Engineer: The target is bacterial phosphoribosyl-ATP pyrophosphatase: MDIIKELYSVILDRQKNPEEGSYTNYLLGKGTEKICKKVGEEAVETAIAAAKGNKSEVIAEIADLEYHVLVLMADMGITLDDVEKELRSRR

The starting nanobody, numbered sequentially, is: QLQLVESGGGLVQAGGSLRLSCTASGSLSDAGWFRQGPGKEREFVAYISRSGRNTYYADSVKGRFTISRDNAKNTLYLQMNSLKSEDTAVYYCAASIGLRPDSYGVWGKGTRVTVSS

Predicted starting complex, target first:
Amino acid sequence: MDIIKELYSVILDRQKNPEEGSYTNYLLGKGTEKICKKVGEEAVETAIAAAKGNKSEVIAEIADLEYHVLVLMADMGITLDDVEKELRSRR
Amino acid sequence: QLQLVESGGGLVQAGGSLRLSCTASGSLSDAGWFRQGPGKEREFVAYISRSGRNTYYADSVKGRFTISRDNAKNTLYLQMNSLKSEDTAVYYCAASIGLRPDSYGVWGKGTRVTVSS
Repeated sequence: MDIIKELYSVILDRQKNPEEGSYTNYLLGKGTEKICKKVGEEAVETAIAAAKGNKSEVIAEIADLEYHVLVLMADMGITLDDVEKELRSRR
Repeated sequence: QLQLVESGGGLVQAGGSLRLSCTASGSLSDAGWFRQGPGKEREFVAYISRSGRNTYYADSVKGRFTISRDNAKNTLYLQMNSLKSEDTAVYYCAASIGLRPDSYGVWGKGTRVTVSS
């Protein structure tokens, strides 16, 4: 199974079926502004790790960035298909 | 399998402080503290991300409790200040075992905190 698709499915499930202590539900409850702030923070952390030359940190920060982008997508109702169609349209 | 062991519980007077520790047998991902008071359902207390950069707290403890972690020691902490009788509970640490935001899948045995008047 595609791990990004699996992660997005878990995020959507938490949106539909909230659970106490869920960080995803915390972010969704705070709303778009908070989620966007986290996306920006993780992007900066990725750049910092890259500037230090630390590959393992970059991998971790990319994973964190992708997670927060997927939470933003869930917040706005953007699907993985929407993003795939956009990329295909650029061929 | 990841195992979690809490320590630091005890009897403390209202207004006092305690620091709970949770030592893991391996690397911790996202983690948190929960508690269960007498006759109550288990409730969320605090969350911390793997990196330690993201935290959030239940409203009932915000400003009084601080979650932290030391990844080199595989240890999670809960600093509890300005304790109230309502904080009396068994405190459990828990860790995520799947993709975020998967539910907490590994739990400690708990440590008892009693706050006396």

All structures and shifts in binding here are computed, and none is confirmed by measurement.

What does the first step, p.Tyr47Asn, do?

Analyst: Binder Tyr47, at the edge of CDR2, rests against target Tyr23. Predicted affinity falls sharply. Asparagine yields no reliable placement of the binder, perhaps because a small polar group cannot cover that ring.

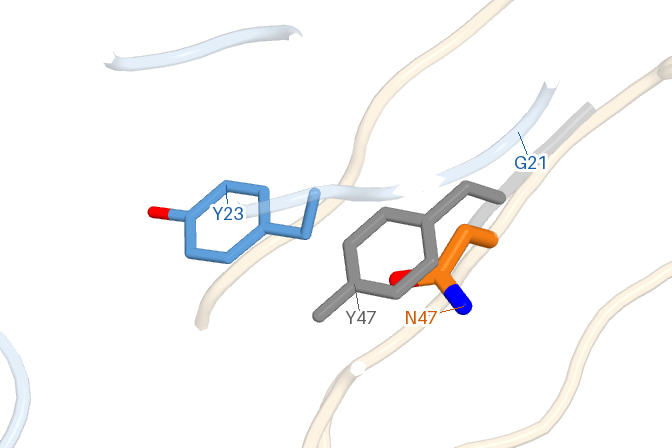
The change p.Tyr47Asn near target Gly21 and Tyr23, with the old side chain gray, the new one orange and target residues blue. Here and below, any dashes link polar atoms that lie close in one sampled model; the text goes by what most predictions agree on, which may be fewer bonds.

Engineer: And p.Tyr47Arg, at the same contact with target Tyr23?

Analyst: It is predicted to bind far more weakly. The bound arrangement is again uncertain, but length and charge seem poor substitutes for an aromatic face.

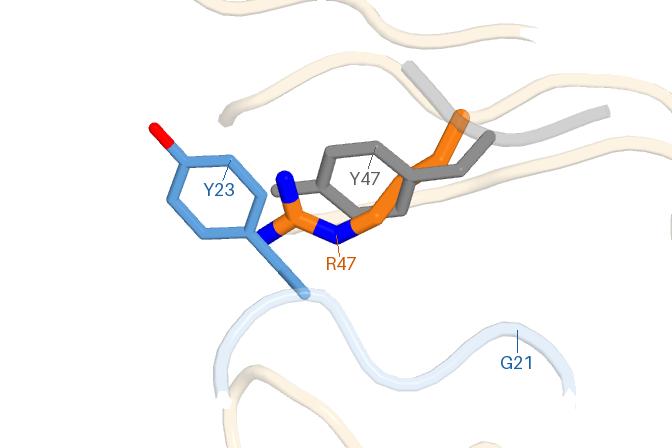
The change p.Tyr47Arg beside target Gly21 and Tyr23.

Engineer: What about p.Tyr104Leu, in CDR3?

Analyst: Binder Tyr104 lies against Gly21 in a target loop and hydrogen-bonds to its backbone. By the model, the variant is much less likely to bind. No dependable complex emerges. Leucine's side chain cannot form that hydrogen bond, which may be the cause.

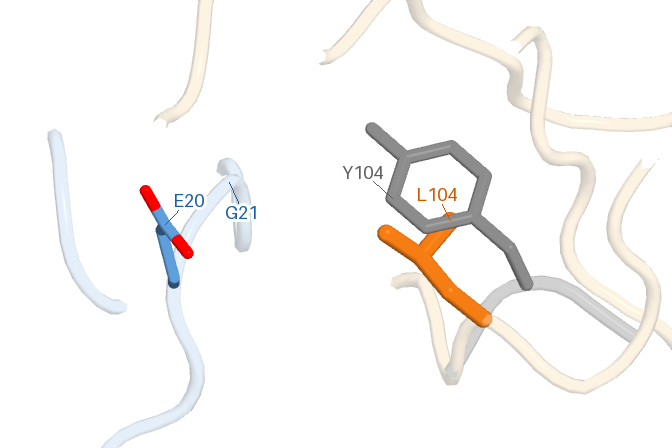
The change p.Tyr104Leu with target Glu20 and Gly21.

Engineer: How does p.Arg100Leu fare?

Analyst: Binder Arg100, also in CDR3, forms a salt bridge with target Asp64 and touches Tyr67. Predicted affinity rises, and this design becomes the reference. Leucine settles against Val10, Ile11 and Arg14 on a target helix, where burying nonpolar surface plausibly outweighs the lost charge pair. Other contacts shift too: binder Pro101 trades target Val10 for Tyr23, and binder Asn54 gains packing against target Lys38.

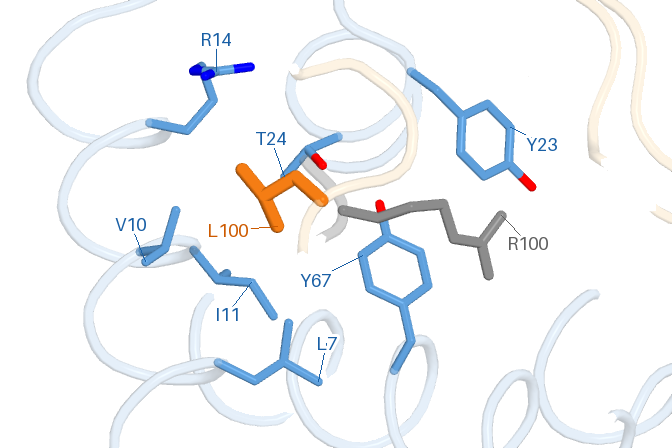
The change p.Arg100Leu among target Val10, Ile11, Arg14 and Tyr67.

Engineer: With Leu100 in place, what does p.Asn54Gly do?

Analyst: Binder Asn54, in CDR2, touches target Tyr23 and Lys38 and hydrogen-bonds to Lys38 and Glu42. The variant is predicted to bind more weakly. Glycine holds no lasting contact, and although nearby salt bridges rearrange, they apparently cannot make up for the missing amide.

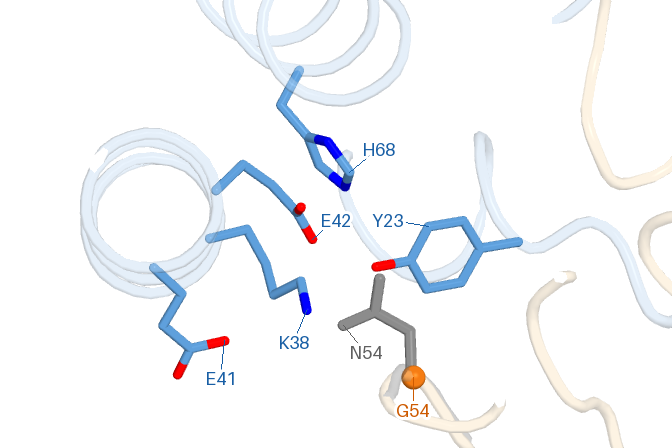
The change p.Asn54Gly near target Tyr23, Lys38 and Glu42.

Engineer: What happens with p.Asp102Tyr?

Analyst: In the reference, CDR3 residue Asp102 holds target Arg14 through a salt bridge and a hydrogen bond from its own backbone. It also hydrogen-bonds to target Ser22 and Thr24 and to the backbone of Tyr23 and Thr24. Predicted affinity falls steeply. The model cannot place this variant with confidence; a bulky ring probably does not fit where a compact carboxylate gathers so many partners.

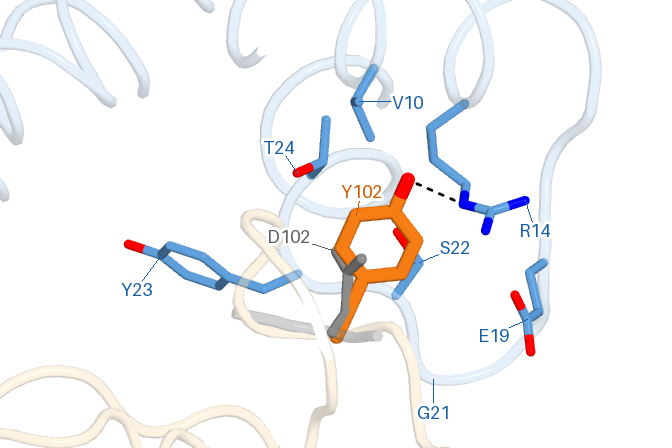
The change p.Asp102Tyr with target Arg14, Ser22, Tyr23 and Thr24.

Engineer: And p.Leu100Trp?

Analyst: Binder Leu100 covers target Val10, Ile11 and Arg14. With tryptophan, the design is predicted to bind much more weakly. The ring meets target Ile3 and Leu7 instead, and binder Asp102 loses its salt bridge to target Arg14. Tryptophan looks too large for the leucine's site.

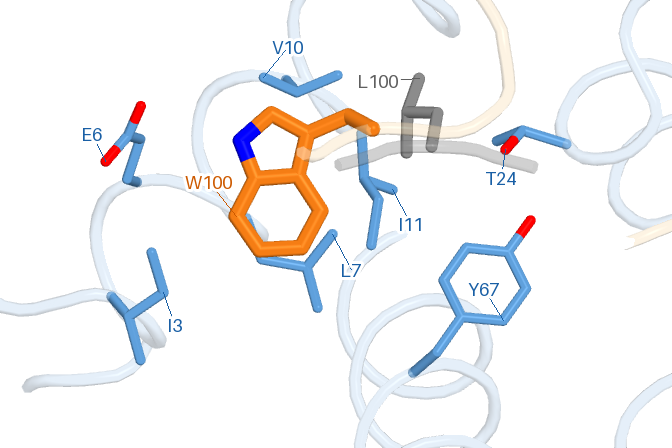
The change p.Leu100Trp among target Ile3, Leu7, Val10 and Ile11.

Engineer: What does the model make of p.Asp102Trp?

Analyst: This replaces the aspartate linking target Arg14 with Ser22, Tyr23 and Thr24. Binding is far less likely, by the model. Tryptophan lies against target Tyr67, away from those partners, and binder Leu100 loses target Ile11 and Arg14. The disturbance seems to spread along CDR3.

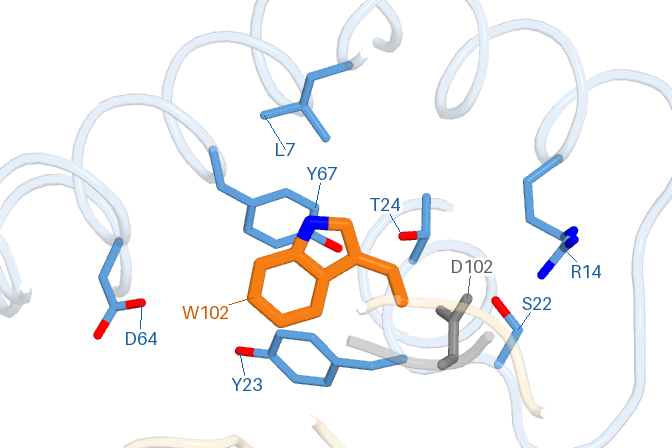
The change p.Asp102Trp near target Arg14, Ser22, Thr24 and Tyr67.

Engineer: How about p.Leu99Asn?

Analyst: Binder Leu99, in CDR3, sits against Ile3, Glu6 and Leu7 of the target's first helix. There is a large fall in predicted affinity. Asparagine finds no stable partner, and neighbouring Leu100 slips off target Ile11 and Arg14. New polar contacts appear in CDR2, but the lost hydrophobic packing presumably matters more.

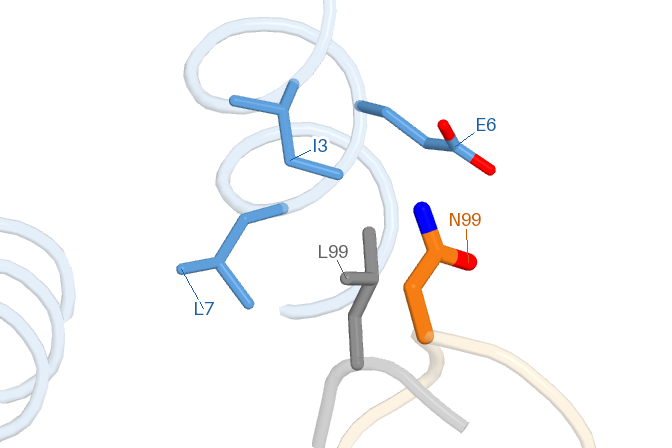
The change p.Leu99Asn beside target Ile3, Glu6 and Leu7.

Engineer: What follows from p.Leu100Tyr, where leucine meets target Val10, Ile11 and Arg14?

Analyst: The design is predicted to bind far more weakly. Tyrosine keeps target Val10 and reaches Leu7, but gives up Ile11 and Arg14, while binder Asp102 loses its bond to the backbone of target Tyr23. A long, flat ring seems to match this patch less well than a branched aliphatic group.

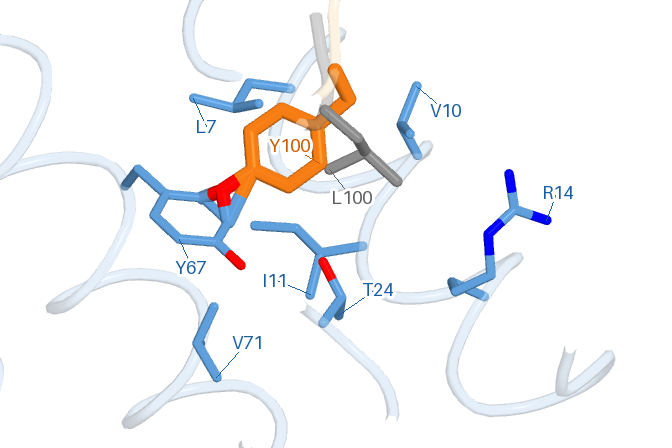
The change p.Leu100Tyr among target Leu7, Val10, Ile11 and Arg14.

Engineer: And p.Asn54Tyr?

Analyst: Binder Asn54 touches target Tyr23 and bonds to Lys38 and Glu42. Predicted affinity falls a long way. Tyrosine leans on target Lys38 and hydrogen-bonds to Glu41 and Glu42, but lacks the Tyr23 contact and the Lys38 bond. Those losses may contribute, though the contacts do not clearly explain so large a fall.

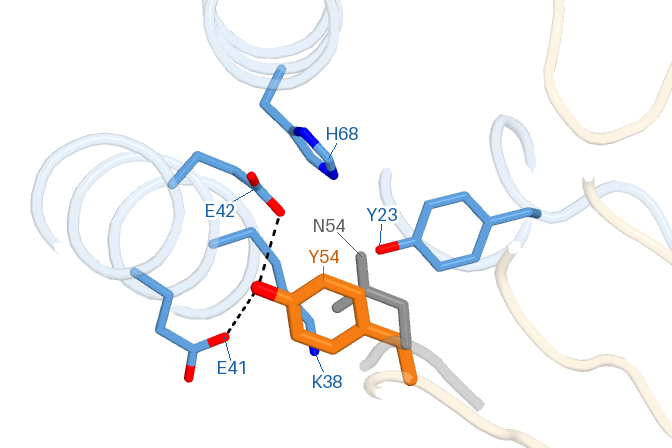
The change p.Asn54Tyr with target Tyr23, Lys38, Glu41 and Glu42.

Engineer: What does p.Leu99Trp do?

Analyst: The leucine contacts target Ile3, Glu6 and Leu7. The model rates the variant much less likely to bind. Tryptophan touches the same residues, but binder Leu100 loses target Ile11, and binder Asn54 no longer packs against target Lys38. The extra bulk may keep its own contacts at the expense of others.

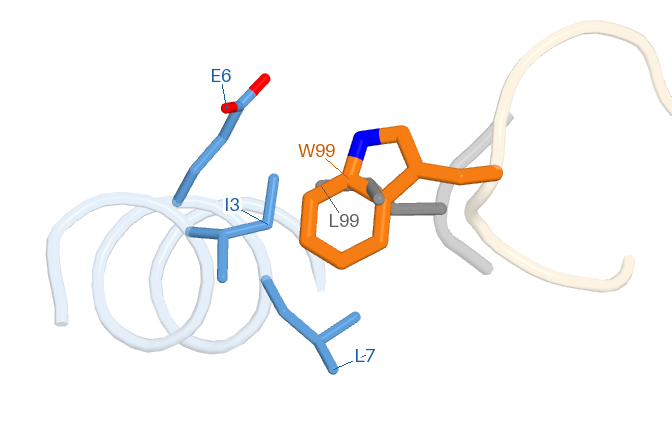
The change p.Leu99Trp against target Ile3, Glu6 and Leu7.

Engineer: How does p.Asp102Ile compare with the reference?

Analyst: Binder Asp102 bonds to target Arg14 and the stretch from Ser22 to Thr24. With isoleucine, predicted affinity falls heavily. The new residue touches target Val10 and Arg14 and keeps the backbone bond to Arg14, but the salt bridge and other hydrogen bonds vanish. This suggests that the site needs the carboxylate's chemistry, and that avoiding a ring is not enough.

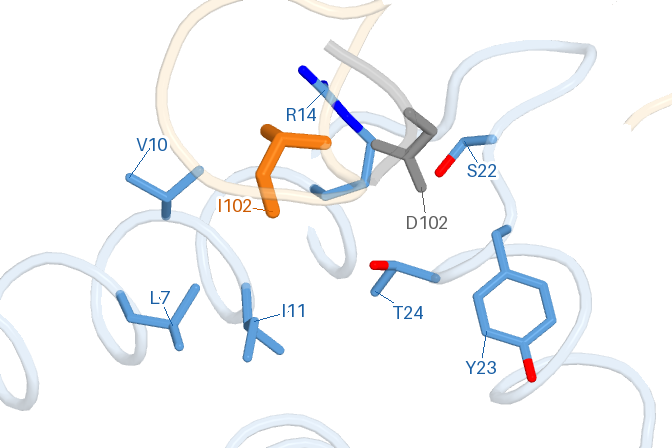
The change p.Asp102Ile near target Val10, Arg14, Ser22 and Thr24.

Engineer: What about p.Arg53Ser?

Analyst: Binder Arg53, in CDR2, forms salt bridges with target Glu42, Glu61 and Asp64 and lies along Glu45. The variant is predicted to bind more weakly. Serine makes no persistent contact, probably because it has neither the reach nor the charge for this acidic cluster.

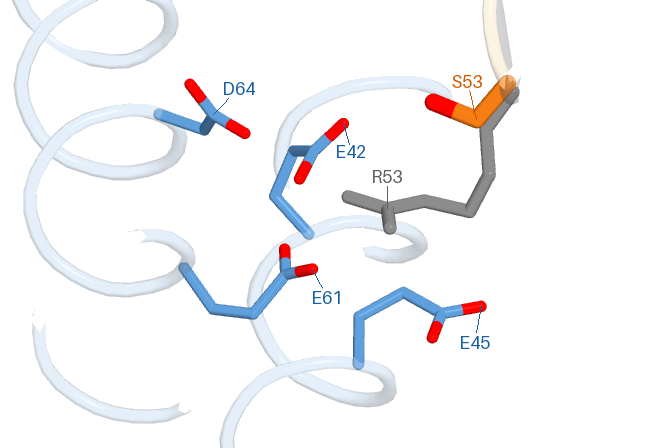
The change p.Arg53Ser with target Glu42, Glu45, Glu61 and Asp64.

Engineer: And p.Tyr47Trp?

Analyst: Binder Tyr47 still rests on target Tyr23. This design is predicted to bind more tightly and becomes the reference, carrying Trp47 and Leu100. Tryptophan keeps the same partner, and its broader ring may cover it better. Elsewhere, binder Tyr104 regains packing against target Gly21, lost when Leu100 came in, while binder Pro101 leaves target Tyr23.

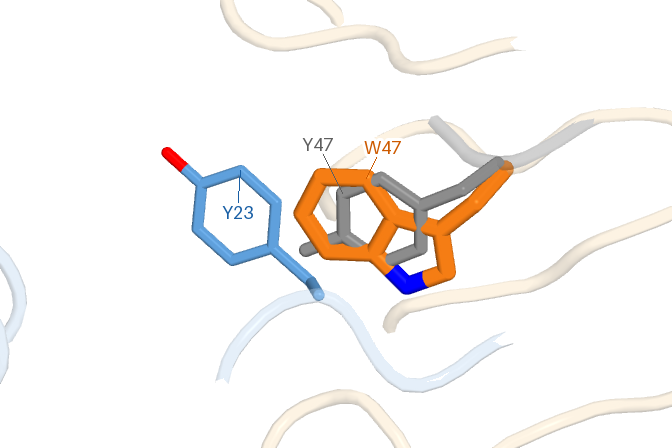
The change p.Tyr47Trp beside target Tyr23.

Engineer: What does p.Arg53Lys do from there?

Analyst: The arginine pairs with target Glu42, Glu61 and Asp64. Predicted affinity is about unchanged, so the reference keeps Arg53. Lysine forms salt bridges with target Glu45 and Glu61, suggesting that a long, positive side chain matters more than exactly which acids it meets.

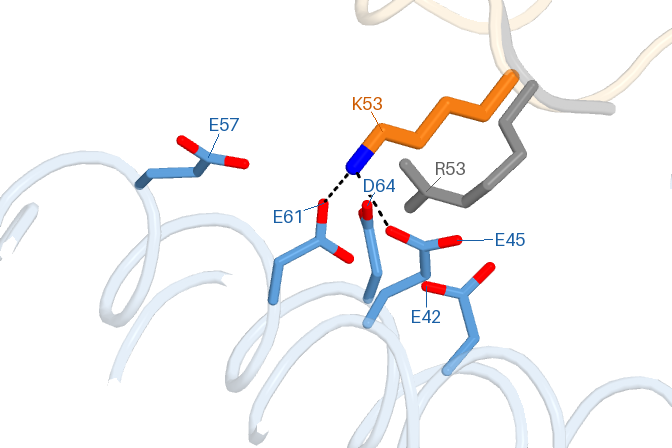
The change p.Arg53Lys among target Glu42, Glu45, Glu61 and Asp64.

Engineer: How does the step to p.Leu100Thr go?

Analyst: Binder Leu100 lies across target Val10, Ile11 and Arg14. By the model, threonine makes binding less likely. It touches target Val10 and Tyr67 and hydrogen-bonds to Arg14, but misses Ile11. The new bond apparently does not repay the smaller nonpolar surface.

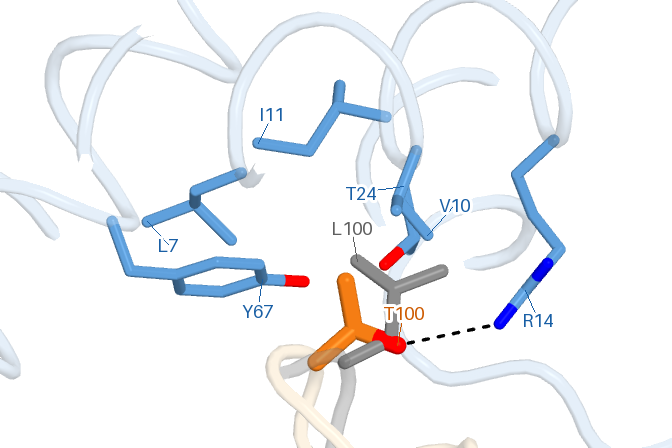
The change p.Leu100Thr near target Val10, Ile11, Arg14 and Tyr67.

Engineer: What happens with p.Tyr56Ile?

Analyst: Binder Tyr56, at the far end of CDR2, touches target Gly21, Tyr23 and Tyr26. Predicted affinity rises, and Ile56 joins the reference. Isoleucine keeps both target tyrosines but not Gly21, and binder Asn54 loses its bond to target Glu42. A snugger fit against the rings is possible, but the contacts alone do not explain the gain.

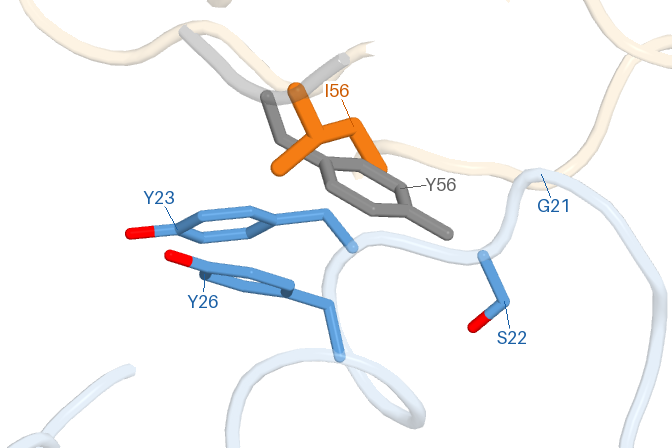
The change p.Tyr56Ile with target Gly21, Tyr23 and Tyr26.

Engineer: And p.Asp102Phe?

Analyst: Binder Asp102 retains its bonds to target Arg14, Ser22, Tyr23 and Thr24 in this reference. The variant is predicted to bind much more weakly. Phenylalanine only rests against target Gly21 and Ser22, and binder Phe44 loses its backbone hydrogen bond to target Glu20. Loss of the polar network is again the likely cause.

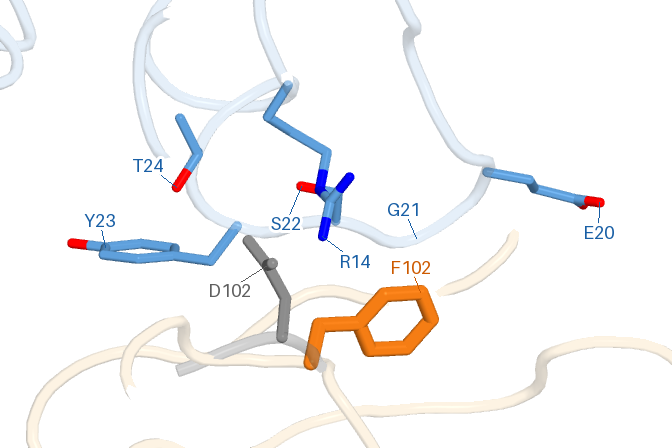
The change p.Asp102Phe near target Arg14, Glu20, Gly21 and Ser22.

Engineer: Which design comes out best overall?

Analyst: The one carrying p.Tyr47Trp/p.Tyr56Ile/p.Arg100Leu. It is predicted to bind far more tightly than the starting nanobody, and its interface is modelled with confidence. Its sequence is: QLQLVESGGGLVQAGGSLRLSCTASGSLSDAGWFRQGPGKEREFVAWISRSGRNTIYADSVKGRFTISRDNAKNTLYLQMNSLKSEDTAVYYCAASIGLLPDSYGVWGKGTRVTVSS

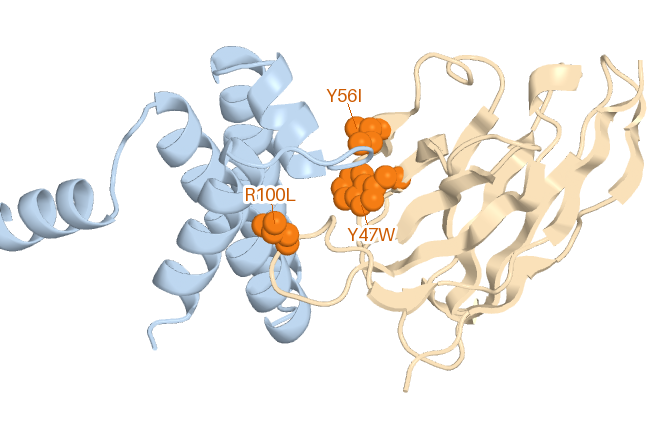
The whole final complex, with the target pale blue, the binder pale orange and the side chains of p.Tyr47Trp/p.Tyr56Ile/p.Arg100Leu as orange spheres.

Engineer: So what does this target want from a binder?

Analyst: In CDR3, the predictions favor leucines at binder positions 99 and 100, against the nonpolar face of the target's first helix. They favor aspartate at 102, pairing with target Arg14 and bonding to Ser22 through Thr24, and tyrosine at 104, reaching the backbone of target Gly21.

Around target Tyr23, they favor an aromatic residue at binder position 47, with tryptophan ahead of tyrosine, and isoleucine at 56. Asparagine at binder position 54 suits target Lys38, and arginine or lysine at 53 suits the acidic cluster. Binder Phe44 and Pro101 also touch the target in the final design, though no step tests them.

The predictions argue against large rings at binder positions 54, 99, 100 and 102, and against trading the polar groups at 102 or 104 for purely nonpolar ones. They also disfavor small polar residues at 47, 99 and 100, arginine at 47, and cutting 53 or 54 down until it no longer reaches the target.